Engineer: The target is a bacterial protein containing a polymerase beta nucleotidyltransferase domain: MRYGLPESTVQQICTVLRRYAQVERAILYGSRATGNAKHGSDIDLTLCGGADLSLNVLYKILDDLDELLLPYTIDLSIFNAINDPDLSAQIQRVGVLFYQRAAQPIQGKS

The starting binder is a nanobody: EVQLVESGGGLVQPGGSLRLSCAASGFTFSDYSMSWVRQAPGKGLEWIGRISKFGITLYNPSLKSLVTISRDNSKNTLYLQMNSLRAEDTATYYCARNVGFPGRNLTPEAIWGQGTTVTVSS

This is the structural model for those sequences.
Amino acid sequence: MRYGLPESTVQQICTVLRRYAQVERAILYGSRATGNAKHGSDIDLTLCGGADLSLNVLYKILDDLDELLLPYTIDLSIFNAINDPDLSAQIQRVGVLFYQRAAQPIQGKS
Amino acid sequence: EVQLVESGGGLVQPGGSLRLSCAASGFTFSDYSMSWVRQAPGKGLEWIGRISKFGITLYNPSLKSLVTISRDNSKNTLYLQMNSLRAEDTATYYCARNVGFPGRNLTPEAIWGQGTTVTVSS
């Protein structure tokens, strides 16, 4: 169990996110990040990336996540599109790294 | 007993506006994301949008210019503002907890209201 979720669930979500090069990181926040999750708690995720991480990409990711048929509600957003500065600051302080795109295998060193 | 009760439906003329309400009880409303879903006569469910417990909204792209979702956690109430209504917006409108995009998340804690009917006469 991670974040009150089965490990298989975490890996399924990460596998979907990995398909999208636009996603550099995903930050978990809310009750699952603070350890206060209940059985039916949402999965609160915000995605970090550059300008190519658009709403259209977000919708494609949501379609893929829906196809997993998980028994969880996933609240997905784009971090840079959040316009509530208190929420943004909260995520920066208490958010937990859920997914990070792996660095490319060594191309620039040695 | 967890309950969601929609209200505010009725007959409205094309081009009109309507605000639907959803009163929540039996759970800590502020802890949950909430969704609006509709079903036109003879059609399947259509996801309208959601609002997170933190106020972040996401809308069905085909409807986003027509709808606004808001919530008032102090009143345990979810709202759907609809503008520029058309005959094709005639449907039963449901609020829901633990129902995600596009309305196929099968959480055992999903809760649906009974619905409120909106009729747009043309």

What is the site like?

Analyst: It spans helices, strands and loops, mixing acidic side chains with leucines and tyrosines. All structures and binding outcomes here are computed, not measured. Numbering runs sequentially along each chain, without an antibody scheme.

Engineer: The first trial makes S52->T and Y59->A in the binder's CDR2. The starting design has no reliable pose, so its contacts are unknown. True or false: predicted binding falls.

Analyst: True, it falls. The pose stays uncertain, and neither mutation can be singled out.

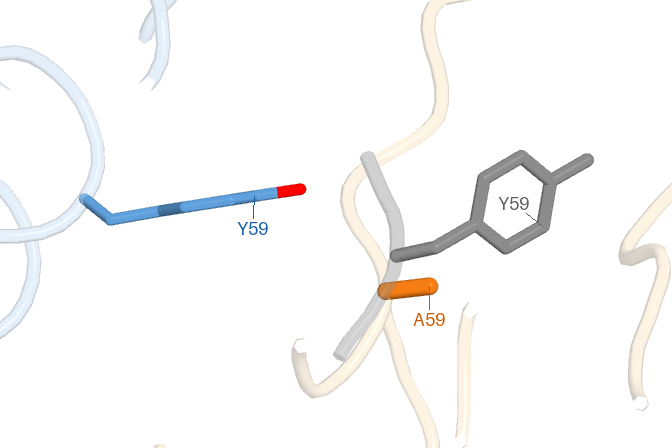
Y59->A beside target Y59, with the old side chain gray, the new one orange and target residues blue. These views use one predicted model apiece and draw its polar contacts as dashes; the text goes by what most predictions agree on, which may be fewer bonds.

Engineer: Is S33->H, in CDR1, expected to increase affinity?

Analyst: No, a decrease is expected, with no dependable contacts to explain it.

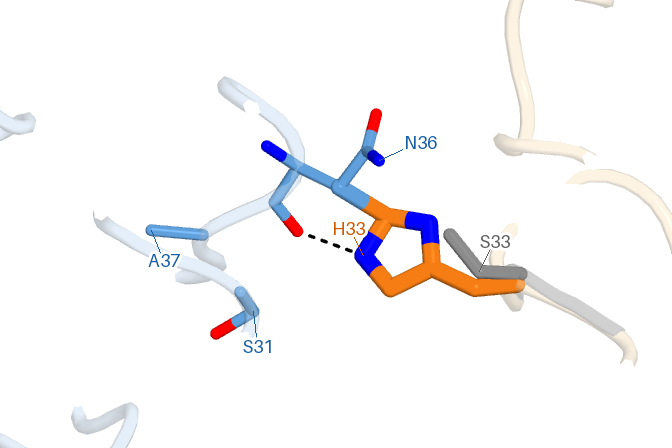
S33->H with target S31, N36 and A37, the old binder overlaid on the new pose.

Engineer: Would N98->W, in CDR3, hurt the binder's grip?

Analyst: Yes, modelled binding weakens. Tryptophan may be too bulky, though no trustworthy pose shows that.

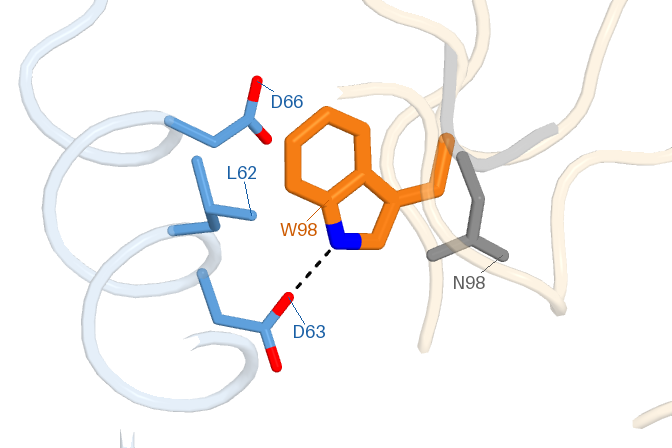
N98->W with target L62, D63 and D66, the old binder overlaid on the new pose.

Engineer: Should N98->Y be avoided?

Analyst: Yes, predicted binding drops. Placement remains unclear, but this position seems to dislike large rings.

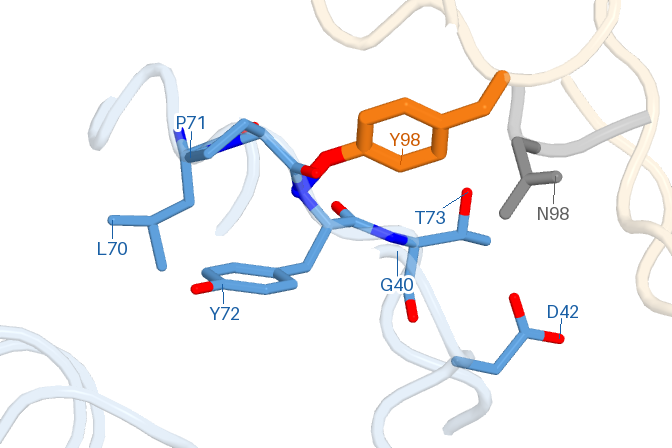
N98->Y with target G40, D42, Y72 and T73.

Engineer: True or false: K53->R in CDR2 with N105->W in CDR3 would outperform the starting design.

Analyst: False, it is predicted to underperform, for reasons the unsettled pose cannot reveal.

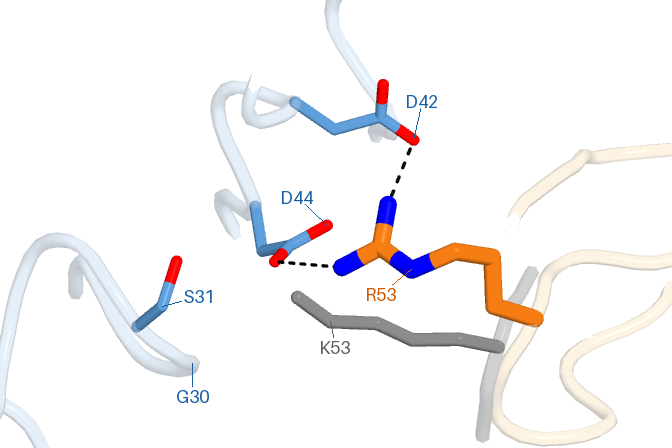
K53->R with target G30, S31, D42 and D44.

Engineer: True or false: with N98->G and E109->G in CDR3, the nanobody no longer binds as well.

Analyst: False, computed binding is about the same, still without a clear pose. The pair is not kept.

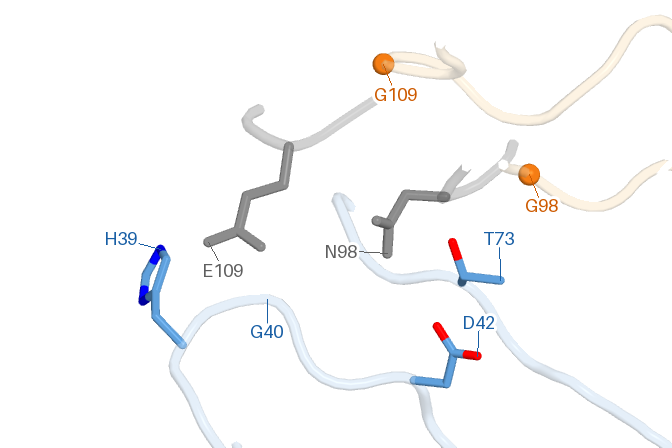
N98->G and E109->G with target H39, G40, D42 and T73.

Engineer: Is Y59->S with N105->G expected to raise affinity?

Analyst: No, a decrease is expected, and contacts remain unknown. Both trials removing the binder's Y59 ring lose ground, but neither isolates it.

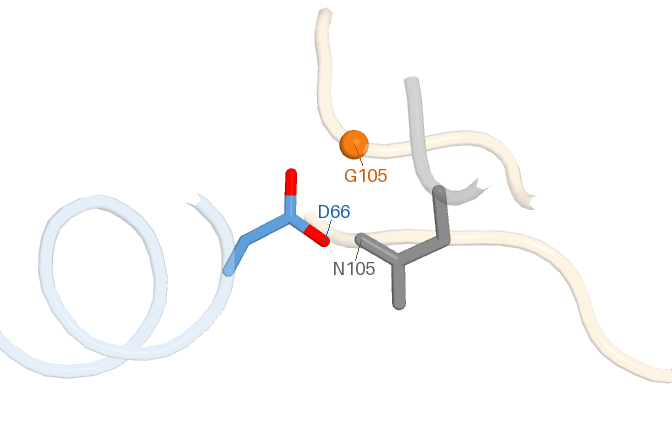
N105->G with target D66, the old binder overlaid on the new pose.

Engineer: Would L58->K in CDR2, with E109->D, loosen the grip?

Analyst: Yes, predicted binding weakens, with no reliable structure to say why. The starting design remains the best design so far.

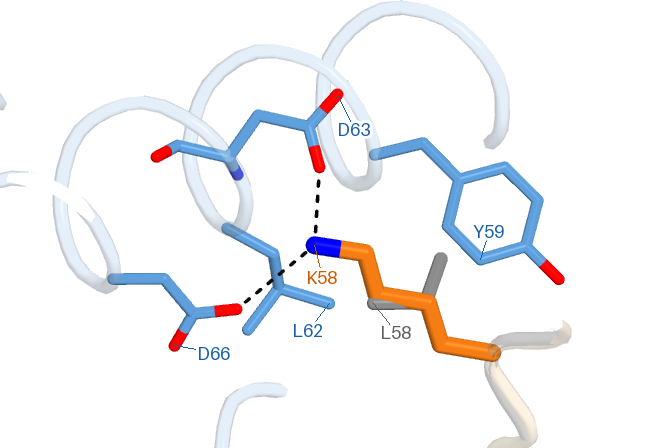
L58->K with target Y59, L62, D63 and D66, the old binder overlaid on the new pose.

Engineer: Should S52->T with F54->Y, both in CDR2, be avoided?

Analyst: No, the pair boosts predicted binding and is carried forward. A credible pose appears, with binder T52 against target D75 and binder Y54 against target Y29, G30 and L87. The added methyl and hydroxyl may help seat the loop, but their contributions cannot be separated.

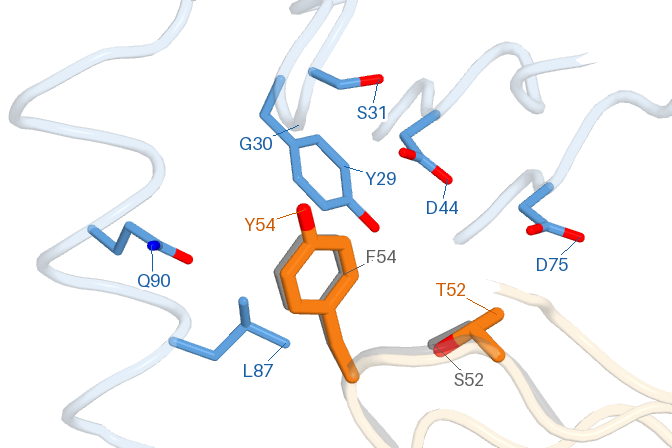
F54->Y and S52->T with target Y29, G30, D75 and L87.

Engineer: Binder K53 now forms salt bridges with target D42 and D44. True or false: K53->Y would outperform the best design so far.

Analyst: False, predicted binding is far worse, and the pose becomes uncertain. A neutral ring probably cannot replace a positive charge beside those carboxylates.

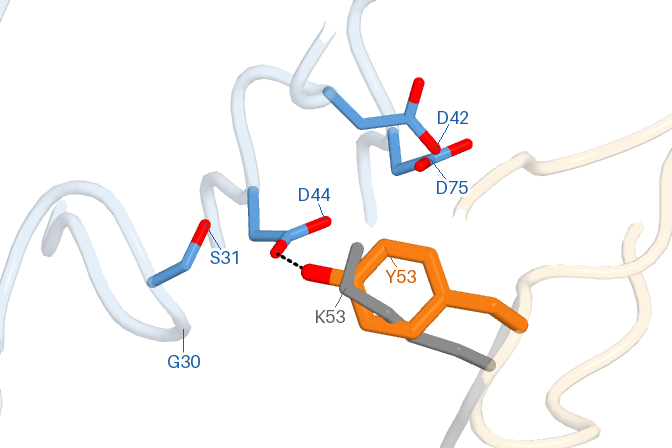
K53->Y with target D42, D44 and D75.

Engineer: F101 in CDR3 rests against target Y59 and L62. True or false: F101->Y leaves the nanobody binding less well.

Analyst: False, it is predicted to bind better, and the mutation stays. Y101 touches target L62 and D63 and hydrogen bonds to D63, so a ring with a polar tip seems to suit this border between greasy and acidic surface. Nearby contacts shift too: binder L106 meets target L69, while binder R104 loses its salt bridge to target E67.

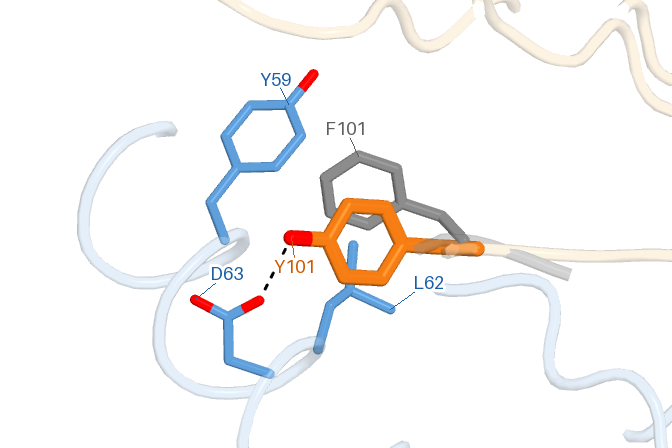
F101->Y with target Y59, L62 and D63.

Engineer: Binder N98 hydrogen bonds to the backbone of target G40, and through its own backbone to target T73. Is N98->D expected to increase affinity?

Analyst: No, a large decrease is expected, and the pose is no longer dependable. Aspartate lacks the amide's hydrogen bond donor, and the acidic site may repel it.

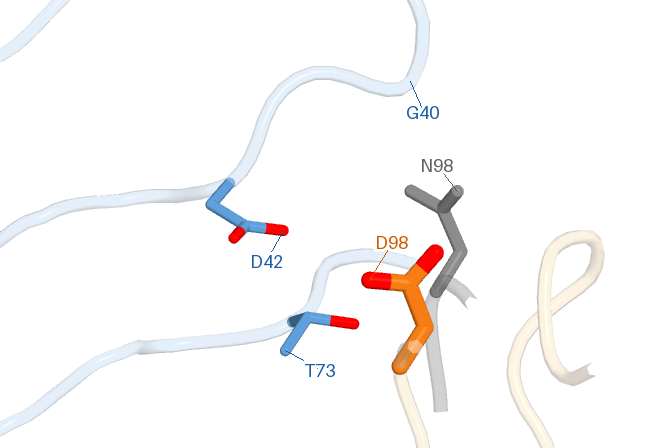
N98->D with target G40, D42 and T73.

Engineer: Binder Y101 contacts target L62 and D63, while binder E109 lies against target H39 and G40. Would Y101->N with E109->A hurt the grip?

Analyst: Yes, modelled binding weakens sharply, leaving no clear pose. Losing the ring is a plausible cause, though losing the glutamate may contribute.

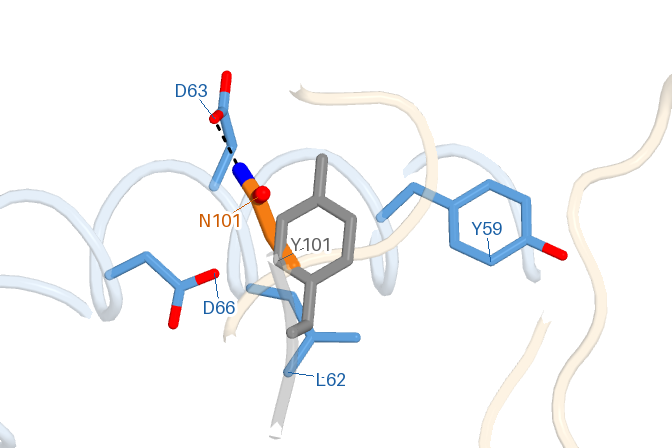
Y101->N with target Y59, L62, D63 and D66.

Engineer: In CDR3, N98 bonds to target G40 and T73, and P102 leans on target D66. Should N98->G with P102->G be avoided?

Analyst: No, predicted binding improves, and both are kept. The glycines only graze target T73 and D66, respectively. However, the backbone of binder R104 gains a hydrogen bond to target D66, and binder N105 bonds to the target backbone at L65 and L69, while some packing around CDR2 is lost. Added flexibility may let CDR3 settle better.

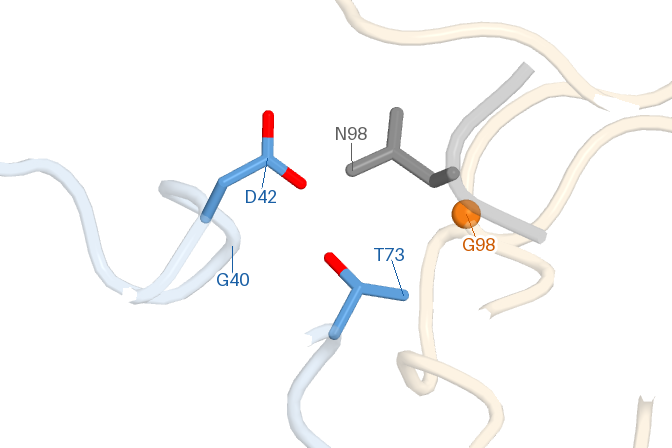
N98->G with target G40, D42 and T73.

Engineer: Binder Y101 now touches target Y59, L62 and D63, and binder G102 grazes target D66. True or false: Y101->A with G102->A would outperform the best design so far.

Analyst: False, it is predicted to fall far short. A102 gains packing and a backbone hydrogen bond with target D66, but A101 retains only target L62, and binder R50 loses its salt bridge to target D42. The missing ring again looks costly, though it is not isolated.

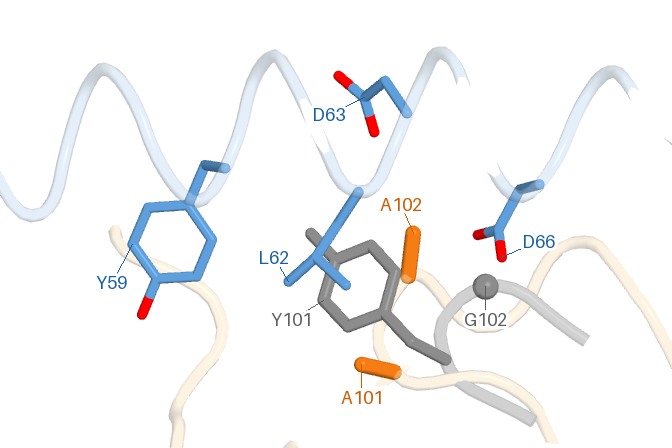
Y101->A and G102->A with target Y59, L62, D63 and D66.

Engineer: Binder Y54 touches target Y29 and L87 and hydrogen bonds to Q90, while T107 in CDR3 rests on target Y72. True or false: with Y54->F and T107->N, binding suffers.

Analyst: True, predicted binding declines. F54 keeps target Y29 and L87 but loses Q90, and N107 only brushes target G40, P71 and T73. Binder N105 also loses its bonds to target L65 and L69, suggesting a disturbed CDR3.

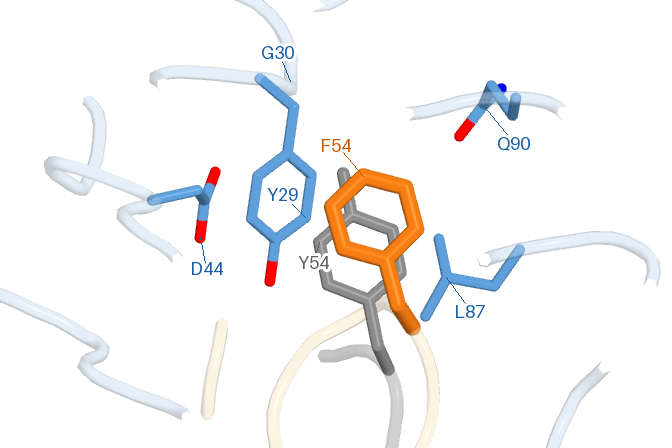
Y54->F with target Y29, G30, L87 and Q90.

Engineer: In CDR3, V99 just reaches target T73, and L106 shares a backbone hydrogen bond with target L70. Is V99->D with L106->F expected to increase affinity?

Analyst: No, a steep decrease is expected, with no trustworthy pose. Extra negative charge may be repelled, or the larger ring may disrupt the backbone pairing.

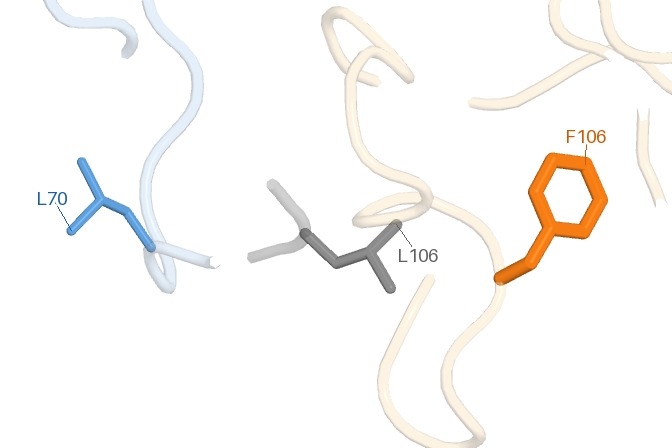
L106->F with target L70, the variant overlaid on the earlier design's pose.

Engineer: The backbone of binder Y59 hydrogen bonds to the target's own Y59, and binder G102 skims target D66. Would Y59->F with G102->A hurt the grip?

Analyst: Yes, computed binding weakens. Both contacts survive, so they do not explain it. Elsewhere, binder L58 leaves target L62 and binder R50 gains a hydrogen bond to target T73.

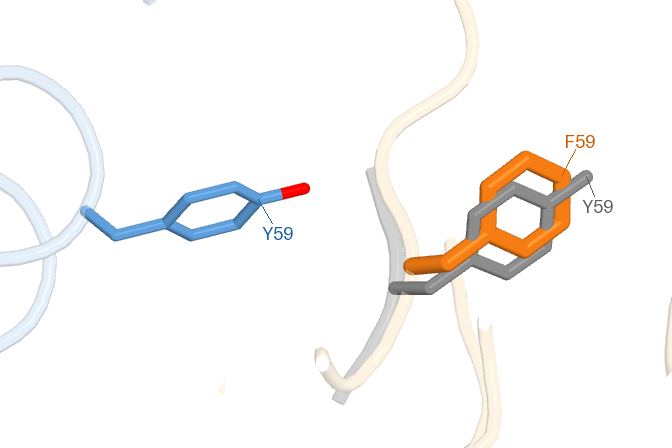
Binder Y59->F with target Y59.

Engineer: Binder Y54 contacts target Y29, L87 and Q90, and G103 in CDR3 lightly touches target D66. Should Y54->F with G103->I be avoided?

Analyst: Not necessarily; the pair is predicted to be neutral, and is not kept. F54 sits against target Y29, G30 and L87, and I103 still hardly reaches target D66. The bond to target Q90 may be dispensable, unless other gains compensate, such as binder I56 meeting target S77.

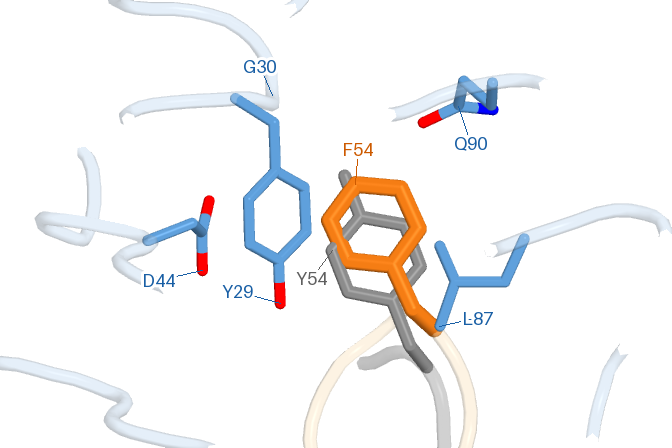
Y54->F with target Y29, G30, D44, L87 and Q90.

Engineer: Which design comes out best overall?

Analyst: The one carrying S52->T, F54->Y, N98->G, F101->Y and P102->G: EVQLVESGGGLVQPGGSLRLSCAASGFTFSDYSMSWVRQAPGKGLEWIGRITKYGITLYNPSLKSLVTISRDNSKNTLYLQMNSLRAEDTATYYCARGVGYGGRNLTPEAIWGQGTTVTVSS

It is predicted to bind far better than the start, with moderate confidence in the interface.

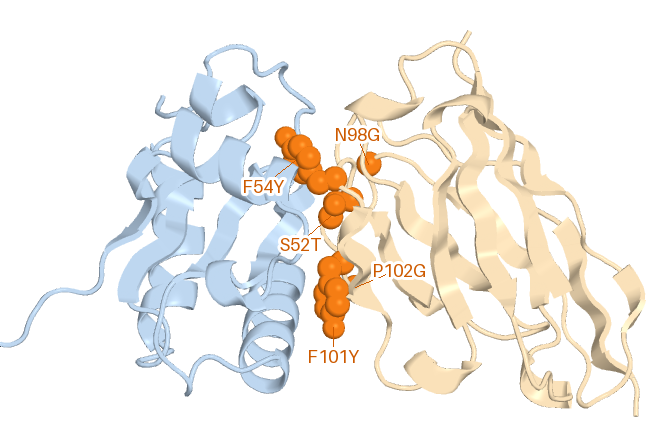
The final complex, with the target pale blue, the binder pale orange and the changed side chains as orange spheres.

Engineer: What does this target want from a binder?

Analyst: The predictions favor positive side chains at binder positions 50 and 53, here arginine and lysine, facing target D42, D44 and D75, with small polar S33 and T52 alongside. They favor an aromatic ring at 54 against target Y29 and L87, and tyrosine at 101 to cover target L62 while bonding to D63. In CDR3, they favor glycines at 98 and 102 together, with R104, N105 and L106 hydrogen bonding along the target stretch from L65 to L70.

They argue against histidine at binder position 33, tyrosine at 53, and large rings or aspartate at 98. Less directly, since those mutations came in pairs, they also argue against removing the ring at 101 or combining aspartate at 99 with phenylalanine at 106.